Side-chain changes in an antibody Fv against a Rhizobium response regulator

The target is a response regulator transcription factor from Rhizobium, possibly just one domain of it.

Target sequence: MRACPLKKSEVEIIQALANGRQLKQIARETGAPISTIHSSMQRVRERIGAGDTTASLVAHAMRKGWIQ

Starting Fv, numbered sequentially along each chain: VH: QVQLKQSGPGLVQPSQSLSITCTVSGFPLADYNIHWVRQSPGKGLEWLGVILIYSIELYNTPFTSRLSINKDNSKSQVFFKMNSLQSNDTAIYYCARGEERRPRNLAYWGQGTLVTVSA VL: DILLTQSPVILSVSPGERVSFSCRASQSVSNDLHWYQQRTNGSPRLLIKYANTLLDGIPSRFSGSGSGTDFTLSINSVESEDIADYYCQQSKGYPTTFGAGTKLELK

Backbone model:
């Protein structure tokens, strides 16, 4: 069984992105500052070695089996 | 019939940890943000943090190093844990939900958990 | 952080009098200002949202006004059940903050 290095919120956000949400929409739905959401995803991309885009982040997480 | 019911200890020794469980009913926990607010004689009502939908955690700056908020949507439970309590952490601790999904106007409050940190 | 200053600290009134509570913000909060009542041993109770909108079930003797930095909660004829502490909260900035409160008591 593969270990997922992501926090629960990180997995949930990336899954929402994979389902077609934009970071702006996630900020609106949650009420969180958009800068907080952006910074969180940037830290994830750096930590896991994903590319600079949302698409590359989602693709990386899908290849690893962390999201569906 | 939105309800938030709190549990947890009343008396805590200095430097120990505080744990409170907020069990919610009347709404799906996955779709709403749950805030934590405390009330003390010294600082009044003080917002501590929130667990948002998508399990995003936001903390008030003074608490970022010692506060964690988690939840289990399937059990309708939110878990508040604060470490390294001192006497000035003596307060009533509340979980609360907004009237609507996003806004931070807190319409539903738990009954409160009085936490006393011995001197 | 946005500071909310409530005044006065204590209001002493007779039943039937009109009373007003002041809340001043250190910077504009637009209409993102809410009022709470807290009776002895009770949890805070949301009375007014967005400066001037009463929640369902709140008596019509309560009203709110203001925008930006200066806000007022009013009770047009105080009843004994209104004896409580009253707090304002801003939800424009992060973190959300509360005023120190105004105590309403009977003479």
């Amino acid at each position: 069984m593969r270990a997922c290095p992501l926090k629960k919120s990180e997995v949930e956000i990336i899954q929402a992105l994979a389902n077609g949400r934009q970071l702006k929409q996630i900020a609106r739905e949650t009420g969180a500052p958009i800068s907080t959401i952006h910074s969180s995803m940037q830290r994830v991309r750096e930590r896991i070695g994903a590319g600079d885009t949302t698409a590359s982040l989602v693709a990386h997480a899908m290849r690893k089996g962390w999201i569906q | 019939q939105v309800q938030l019911k709190q549990s947890g200890p009343g008396l805590v020794q200095p430097s120990q940890s505080l744990s409170i469980t907020c069990t919610v009913s009347g709404f799906p926990l996955a779709d709403y943000n749950i805030h934590w607010v405390r009330q003390s004689p010294g600082k009044g009502l003080e917002w501590l943090g929130v667990i948002l939908i998508y399990s995003i955690e936001l903390y008030n700056t003074p608490f970022t190093s010692r506060l964690s908020i988690n939840k289990d949507n399937s059990k309708s439970q939110v878990f508040f844990k604060m470490n390294s309590l001192q006497s000035n952490d003596t307060a009533i601790y509340y979980c609360a939900r907004g009237e609507e999904r996003r806004p931070r106007n807190l319409a539903y409050w738990g009954q409160g958990t009085l936490v006393t940190v011995s001197a | 952080d946005i500071l909310l200053t409530q005044s006065p600290v204590i209001l002493s009134v007779s039943p039937g009098e009109r009373v007003s509570f002041s809340c001043r913000a250190s910077q504009s909060v637009s209409n993102d200002l809410h009022w709470y009542q807290q009776r002895t041993n009770g949890s805070p109770r949301l009375l007014i949202k967005y400066a001037n909108t009463l929640l369902d079930g709140i008596p019509s003797r309560f009203s709110g006004s203001g925008s930006g930095t200066d806000f007022t909660l009013s009770i047009n004829s105080v009843e004994s059940e209104d004896i409580a502490d009253y707090y304002c909260q801003q939800s424009k900035g992060y973190p959300t903050t509360f005023g120190a409160g105004t105590k309403l008591e009977l003479k």

All structures and binding outcomes here are computed, and none is backed by experiment.

The first trial combines H:p.Leu52Trp, H:p.Tyr54Phe and H:p.Arg102Met (H: and L: mark the binder's heavy and light chains; unprefixed residues are the target's). H:Leu52 rests on Thr30 and Ala32. H:Tyr54 lies against Glu12, Ala16, Ile26 and Thr30 and hydrogen-bonds to Glu29, while H:Arg102 touches Arg28 and Glu29. Introduce these changes and you get a steep decline in predicted binding. No reliable pose emerges. Tryptophan's bulk or the missing tyrosine hydroxyl could be responsible, but the effects cannot be separated.

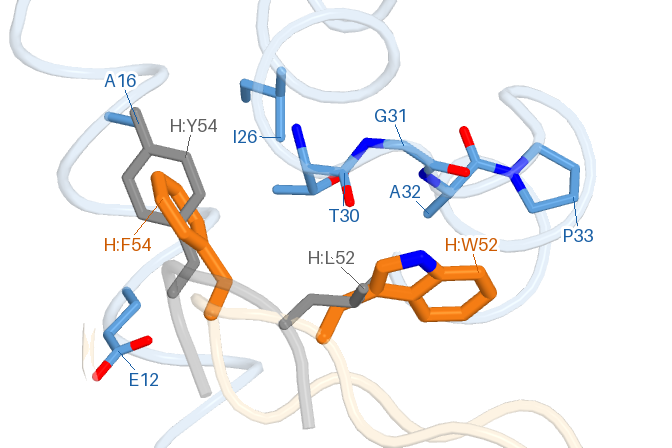
H:p.Tyr54Phe and H:p.Leu52Trp near Glu12, Ile26, Thr30 and Ala32, with old side chains gray, new ones orange and target residues blue. The close-ups each come from a single predicted structure, whose polar contacts are dashed; the description keeps to bonds found in a majority of the models.

H:p.Arg102Glu reverses the charge of the CDR-H3 residue that touches Arg28 and Glu29 and hydrogen-bonds to the Arg28 backbone. It is expected to raise affinity, and becomes the best design so far. The glutamate makes no lasting contact, but H:Pro103 settles against Gly31. Removing a positive charge beside Arg28 may relieve repulsion.

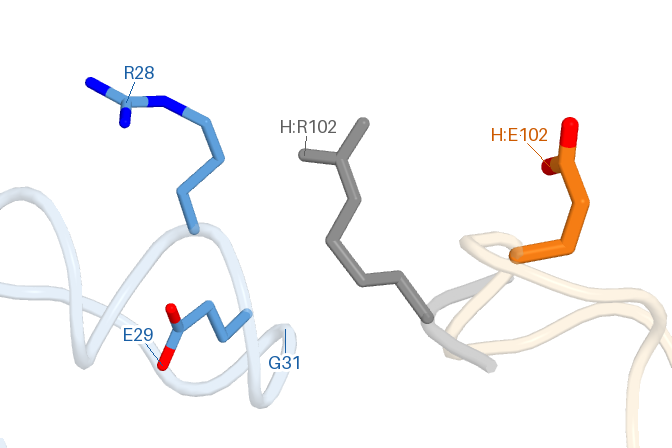
H:p.Arg102Glu with Arg28, Glu29 and Gly31.

H:p.Arg104Gln replaces a residue that only grazes Gly31. Carrying it, the modelled complex appears less stable than the best design so far. Glutamine grazes Gly31 too, so the contacts do not explain the drop.

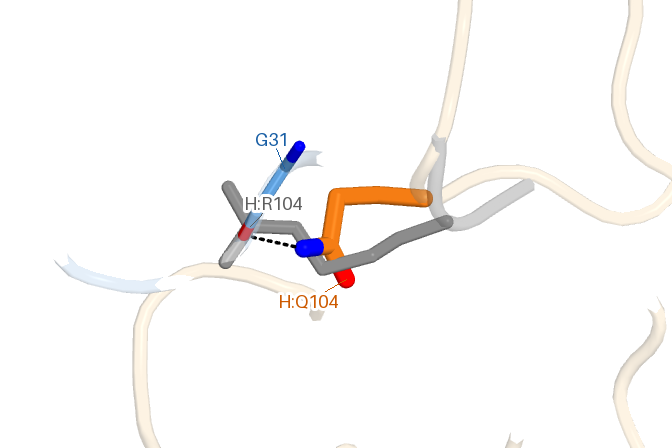
H:p.Arg104Gln beside Gly31.

H:p.Ser55Ala removes a CDR-H2 hydroxyl from a residue that hydrogen-bonds to Glu12 and sits against Lys8 and Ser9. Predicted binding goes down. Alanine still touches Lys8 and Ser9, but probably leaves the Glu12 carboxylate without a partner and offers nothing in exchange.

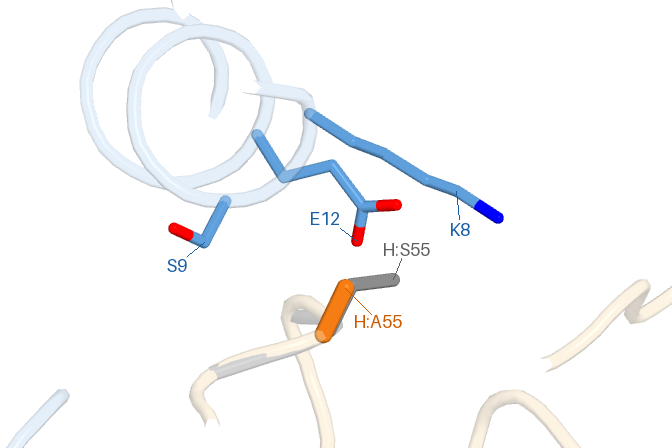
H:p.Ser55Ala with Lys8, Ser9 and Glu12.

H:p.Ser55Tyr enlarges that same serine, while L:p.Tyr94Thr shrinks a residue brushing Thr30 through Pro33. Following these changes, the binder is predicted to bind about as strongly as before, and neither is kept. H:Tyr55 packs against Lys8, Ser9 and Glu12, L:Thr94 loses touch, and the backbone bond from H:Lys71 to Lys8 disappears. Extra packing may make up for the serine's hydrogen bond.

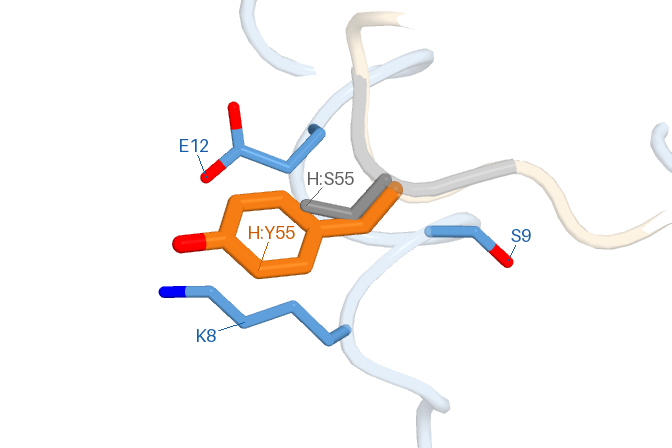
H:p.Ser55Tyr with Lys8, Ser9 and Glu12.

Next come H:p.Asn33Gly, H:p.Leu52Asp and H:p.Ile56Val. The asparagine hydrogen-bonds to the Thr30 backbone, the leucine covers Thr30 and Ala32, and the isoleucine meets Ile13. Introduce all three and predicted binding falls sharply. The model finds no convincing placement. Burying an acid on a largely nonpolar patch is one plausible cost, and losing the asparagine's bond is another.

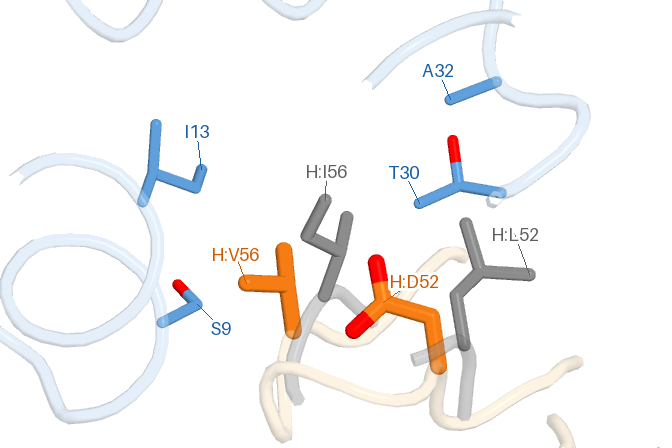
H:p.Leu52Asp and H:p.Ile56Val overlaid on the earlier design's pose, near Ile13, Thr30 and Ala32.

H:p.Asn33Tyr alone swaps the amide bonded to the Thr30 backbone for an aromatic ring. It is expected to lower affinity greatly. The pose is again uncertain, suggesting that this CDR-H1 position needs a compact hydrogen-bond donor.

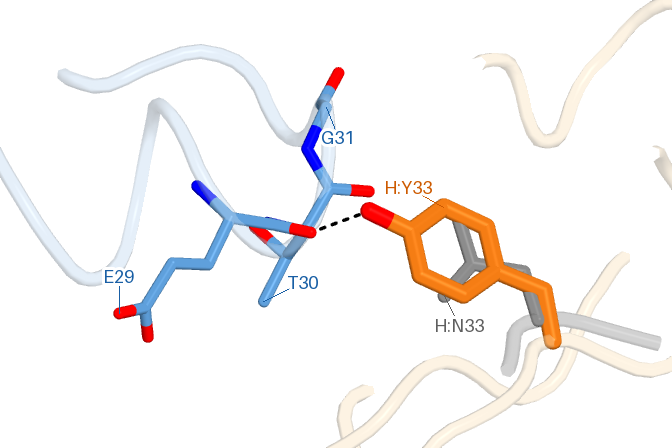
H:p.Asn33Tyr with Glu29, Thr30 and Gly31.

H:p.Leu52Thr shortens the side chain lying on Thr30 and Ala32. With it, the modelled complex appears more stable, and the change is kept. Threonine touches only Thr30, H:Asn33 moves its bond to the Glu29 backbone, and H:Tyr54 adds packing on Glu29. A smaller, uncharged residue may let its neighbours seat more closely.

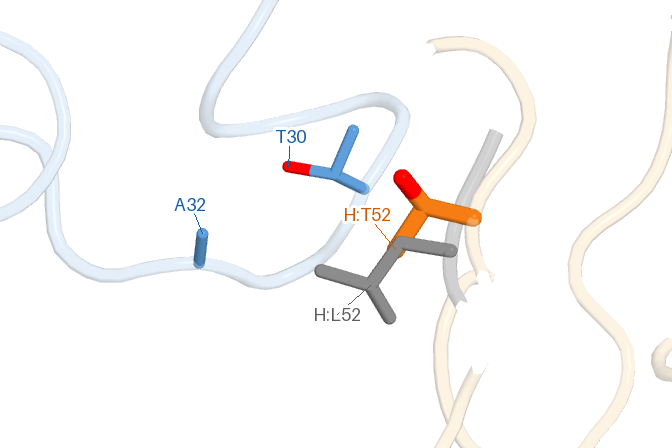
H:p.Leu52Thr with Thr30 and Ala32.

H:p.Pro103Gly replaces the ring resting on Gly31. Predicted binding goes down a long way. Glycine makes no steady contact, and the backbone bonds now present from H:Arg104 to Gly31 and from L:Tyr94 to Thr30 both break. H:Glu102 gains a salt bridge with Arg28, but H:Arg101 approaches the like-charged Arg21. Glycine probably loosens the loop too much.

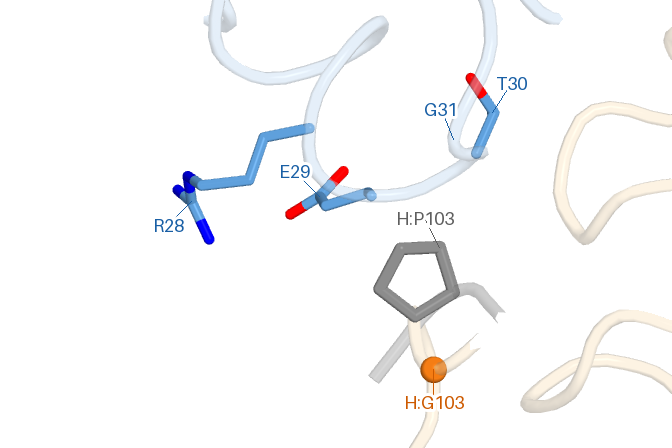
H:p.Pro103Gly with Arg28 through Gly31.

H:p.Pro103Ala revisits that proline on Gly31, together with L:p.Tyr94Phe, which removes the hydroxyl from a residue bonded to the Thr30 backbone and packed on Gly31. Following both, the binder is predicted to bind more weakly. Alanine loses contact, phenylalanine only skims Gly31, and H:Arg104 loses its bond. The same salt bridge and arginine pairing appear, so either loop rearrangement or the missing hydroxyl could be the cause.

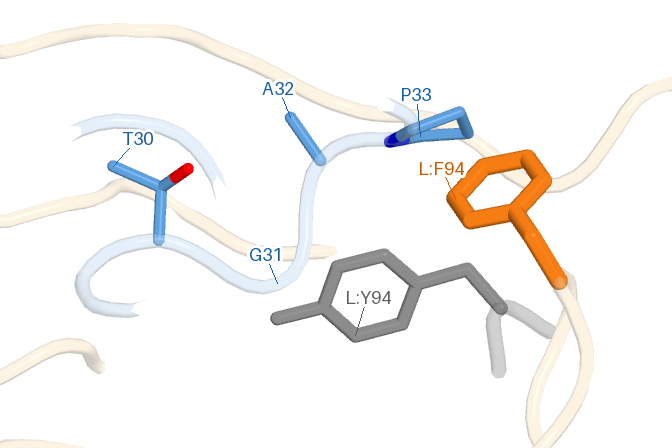
L:p.Tyr94Phe with Thr30 through Pro33.

H:p.Tyr54Gly strips away the ring that spans Glu12, Ala16, Ile26, Glu29 and Thr30 and hydrogen-bonds to Glu29. Introduce it and you get a large decline in predicted binding. No dependable pose remains, as would be expected if this tyrosine anchors the interface.

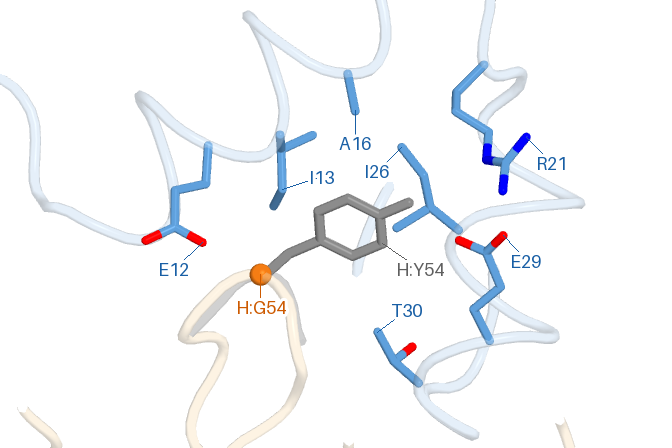
H:p.Tyr54Gly overlaid on the earlier design's pose, among Glu12, Ala16, Ile26, Glu29 and Thr30.

H:p.Thr52Ser, H:p.Ser55Gln and H:p.Pro103Arg alter the residues meeting Thr30, the Lys8–Glu12 stretch and Gly31, respectively. Together they are expected to lower affinity substantially. H:Ser52 still touches Thr30, H:Gln55 meets Glu12 without a hydrogen bond, and H:Arg103 finds no partner. H:Tyr54 slips off Thr30 and H:Arg104 loses its bond. Disturbing both loops at once may be the problem.

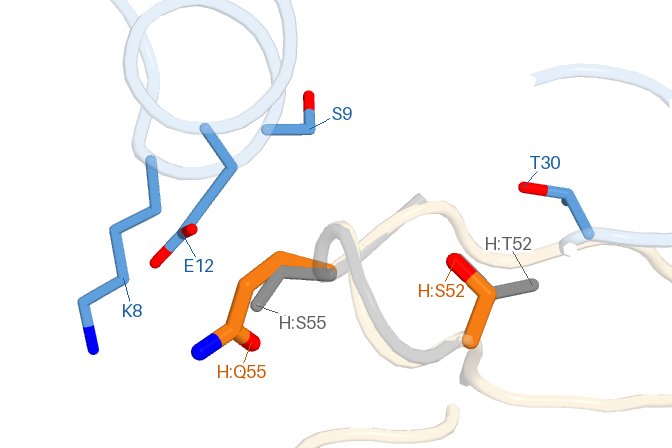
H:p.Ser55Gln and H:p.Thr52Ser with Lys8, Ser9, Glu12 and Thr30.

H:p.Ile56Leu shifts the branch point of the side chain touching Ile13. Carrying it, the modelled complex appears more stable, making this the best design so far. Leucine only lightly touches Ser9, Ala32 and Ile37, while H:Tyr54 now reaches Ile13. The gain may come from making room for the tyrosine.

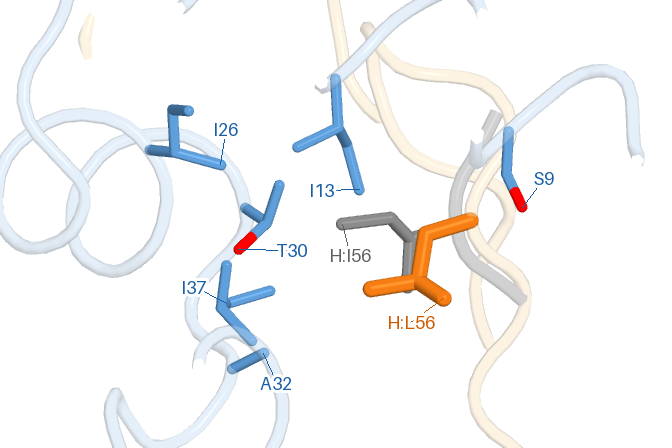
H:p.Ile56Leu near Ser9, Ile13, Ala32 and Ile37.

H:p.Ile34Val trims a residue with no regular target contact. Predicted binding stays put, and the change is set aside. Valine is also out of contact, and although L:Tyr94 comes off Ala32, that seems to matter little.

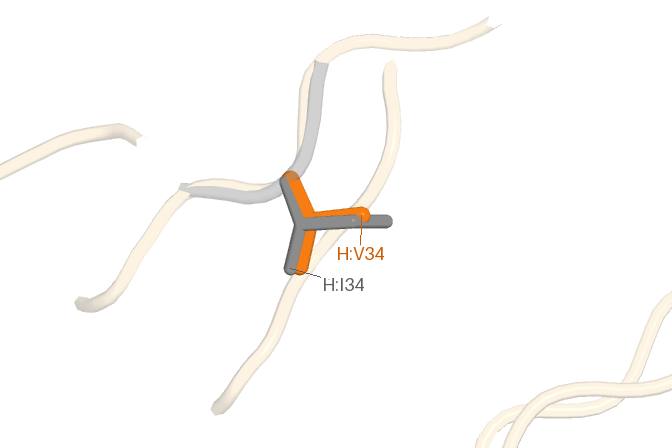
H:p.Ile34Val, with no target residue near enough to draw.

L:p.Tyr94Asp replaces the ring that bonds to the Thr30 backbone and covers Gly31 and Ala32. Following it, the binder is predicted to bind more weakly. Aspartate just reaches Pro33. Since threonine was tolerated in an earlier combination, the negative charge on this uncharged loop may matter as much as the lost ring.

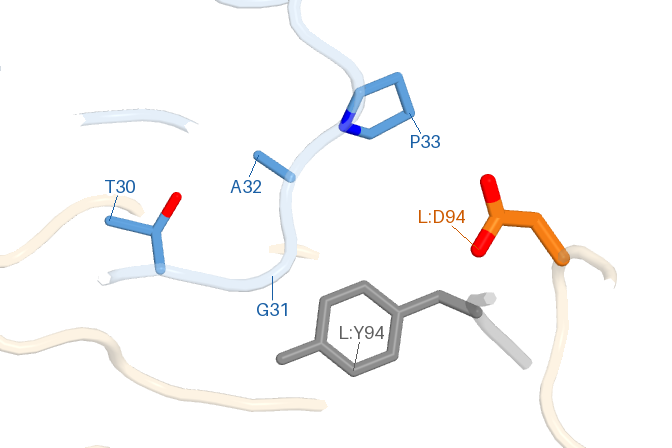
L:p.Tyr94Asp with Thr30 through Pro33.

H:p.Arg104Gln returns, now with the arginine hydrogen-bonded to the Gly31 backbone. Introduce it here and you get no real shift in predicted binding, so it is not adopted. Glutamine packs on Gly31, H:Leu56 gains Ser9, and L:Tyr94 trades Thr30 and Gly31 for Pro33, while H:Pro103 leaves Gly31. Gains and losses seem to cancel, and the contrast with the earlier trial shows how a change can depend on its surroundings.

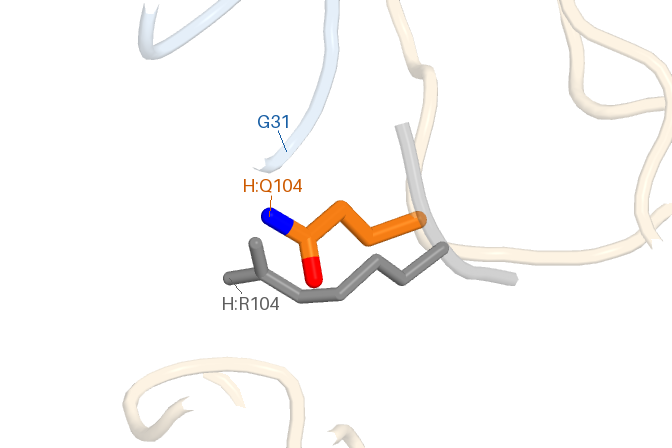
H:p.Arg104Gln next to Gly31.

H:p.Glu57Asp, H:p.Pro103Ser and H:p.Arg104Gln are then combined. The glutamate has no steady contact, while the proline and arginine both engage Gly31. The set is expected to raise affinity, and all three carry forward. H:Asp57 and H:Ser103 stay clear of the target, but H:Gln104 bonds to the Arg28 backbone and H:Leu56 packs on Ser9. This comes despite lost L:Tyr94 contacts and like charges meeting at Arg21 and Glu29. A reshaped CDR-H3 may give glutamine a better partner, though no single change can be credited.

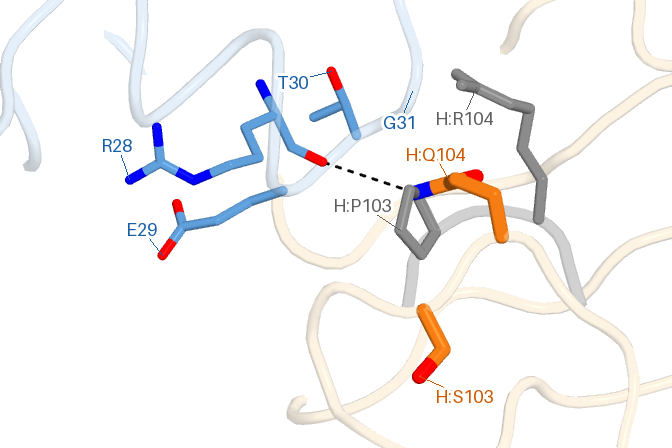
H:p.Arg104Gln and H:p.Pro103Ser with Arg28 through Gly31.

H:p.Ile53Leu changes a residue lying on Glu29, and H:p.Gly98Val fills out a position with no steady target contact. Carrying both, the modelled complex appears more stable, and both are kept. Leucine stays on Glu29 and valine remains away from the target. H:Asn33 regains its bond to the Thr30 backbone, and H:Gln104 adds a bond to the Glu29 backbone and packs on Gly31. Either change could be steadying the loops indirectly.

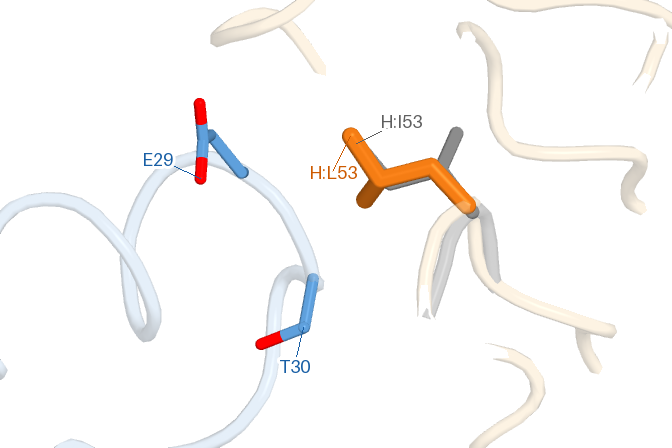
H:p.Ile53Leu with Glu29 and Thr30.

This is the best design overall, with a confidently modelled interface and far better predicted binding than the start. It carries H:p.Leu52Thr, H:p.Ile53Leu, H:p.Ile56Leu, H:p.Glu57Asp, H:p.Gly98Val, H:p.Arg102Glu, H:p.Pro103Ser and H:p.Arg104Gln.

Final sequence: VH: QVQLKQSGPGLVQPSQSLSITCTVSGFPLADYNIHWVRQSPGKGLEWLGVITLYSLDLYNTPFTSRLSINKDNSKSQVFFKMNSLQSNDTAIYYCARVEERESQNLAYWGQGTLVTVSA VL: DILLTQSPVILSVSPGERVSFSCRASQSVSNDLHWYQQRTNGSPRLLIKYANTLLDGIPSRFSGSGSGTDFTLSINSVESEDIADYYCQQSKGYPTTFGAGTKLELK

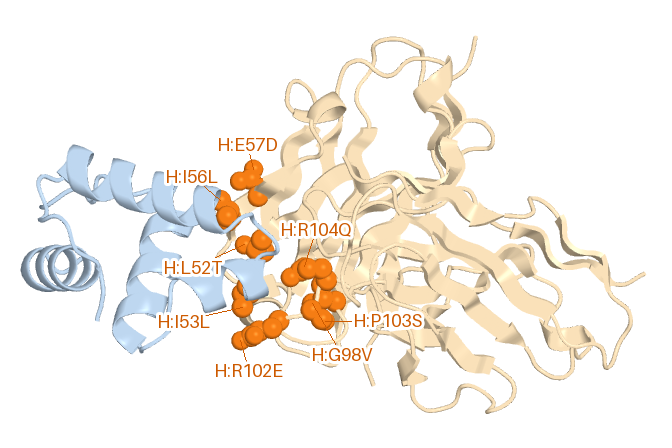
The whole final complex, with the target pale blue, the binder pale orange and side chains that differ from the start as orange spheres.

Against this target, the predictions favor H:Tyr54 as an anchor across Glu12, Ile13, Ala16, Ile26, Glu29 and Thr30, with room left around it by a small, uncharged H:Thr52 and by H:Leu56. They favor neutral hydrogen-bond donors: H:Asn33 and H:Gln104 for the backbone from Arg28 to Thr30, and H:Ser55 for Glu12. In the final model, H:Glu102 pairs with Arg28 and H:Arg101 with Glu29, although each also sits near a like charge. The predictions argue against a bulky ring at H:33, glycine at H:54 or H:103, alanine at H:55 and aspartate at L:94. Tryptophan and aspartate at H:52 are suspect too, but were tried only alongside other changes.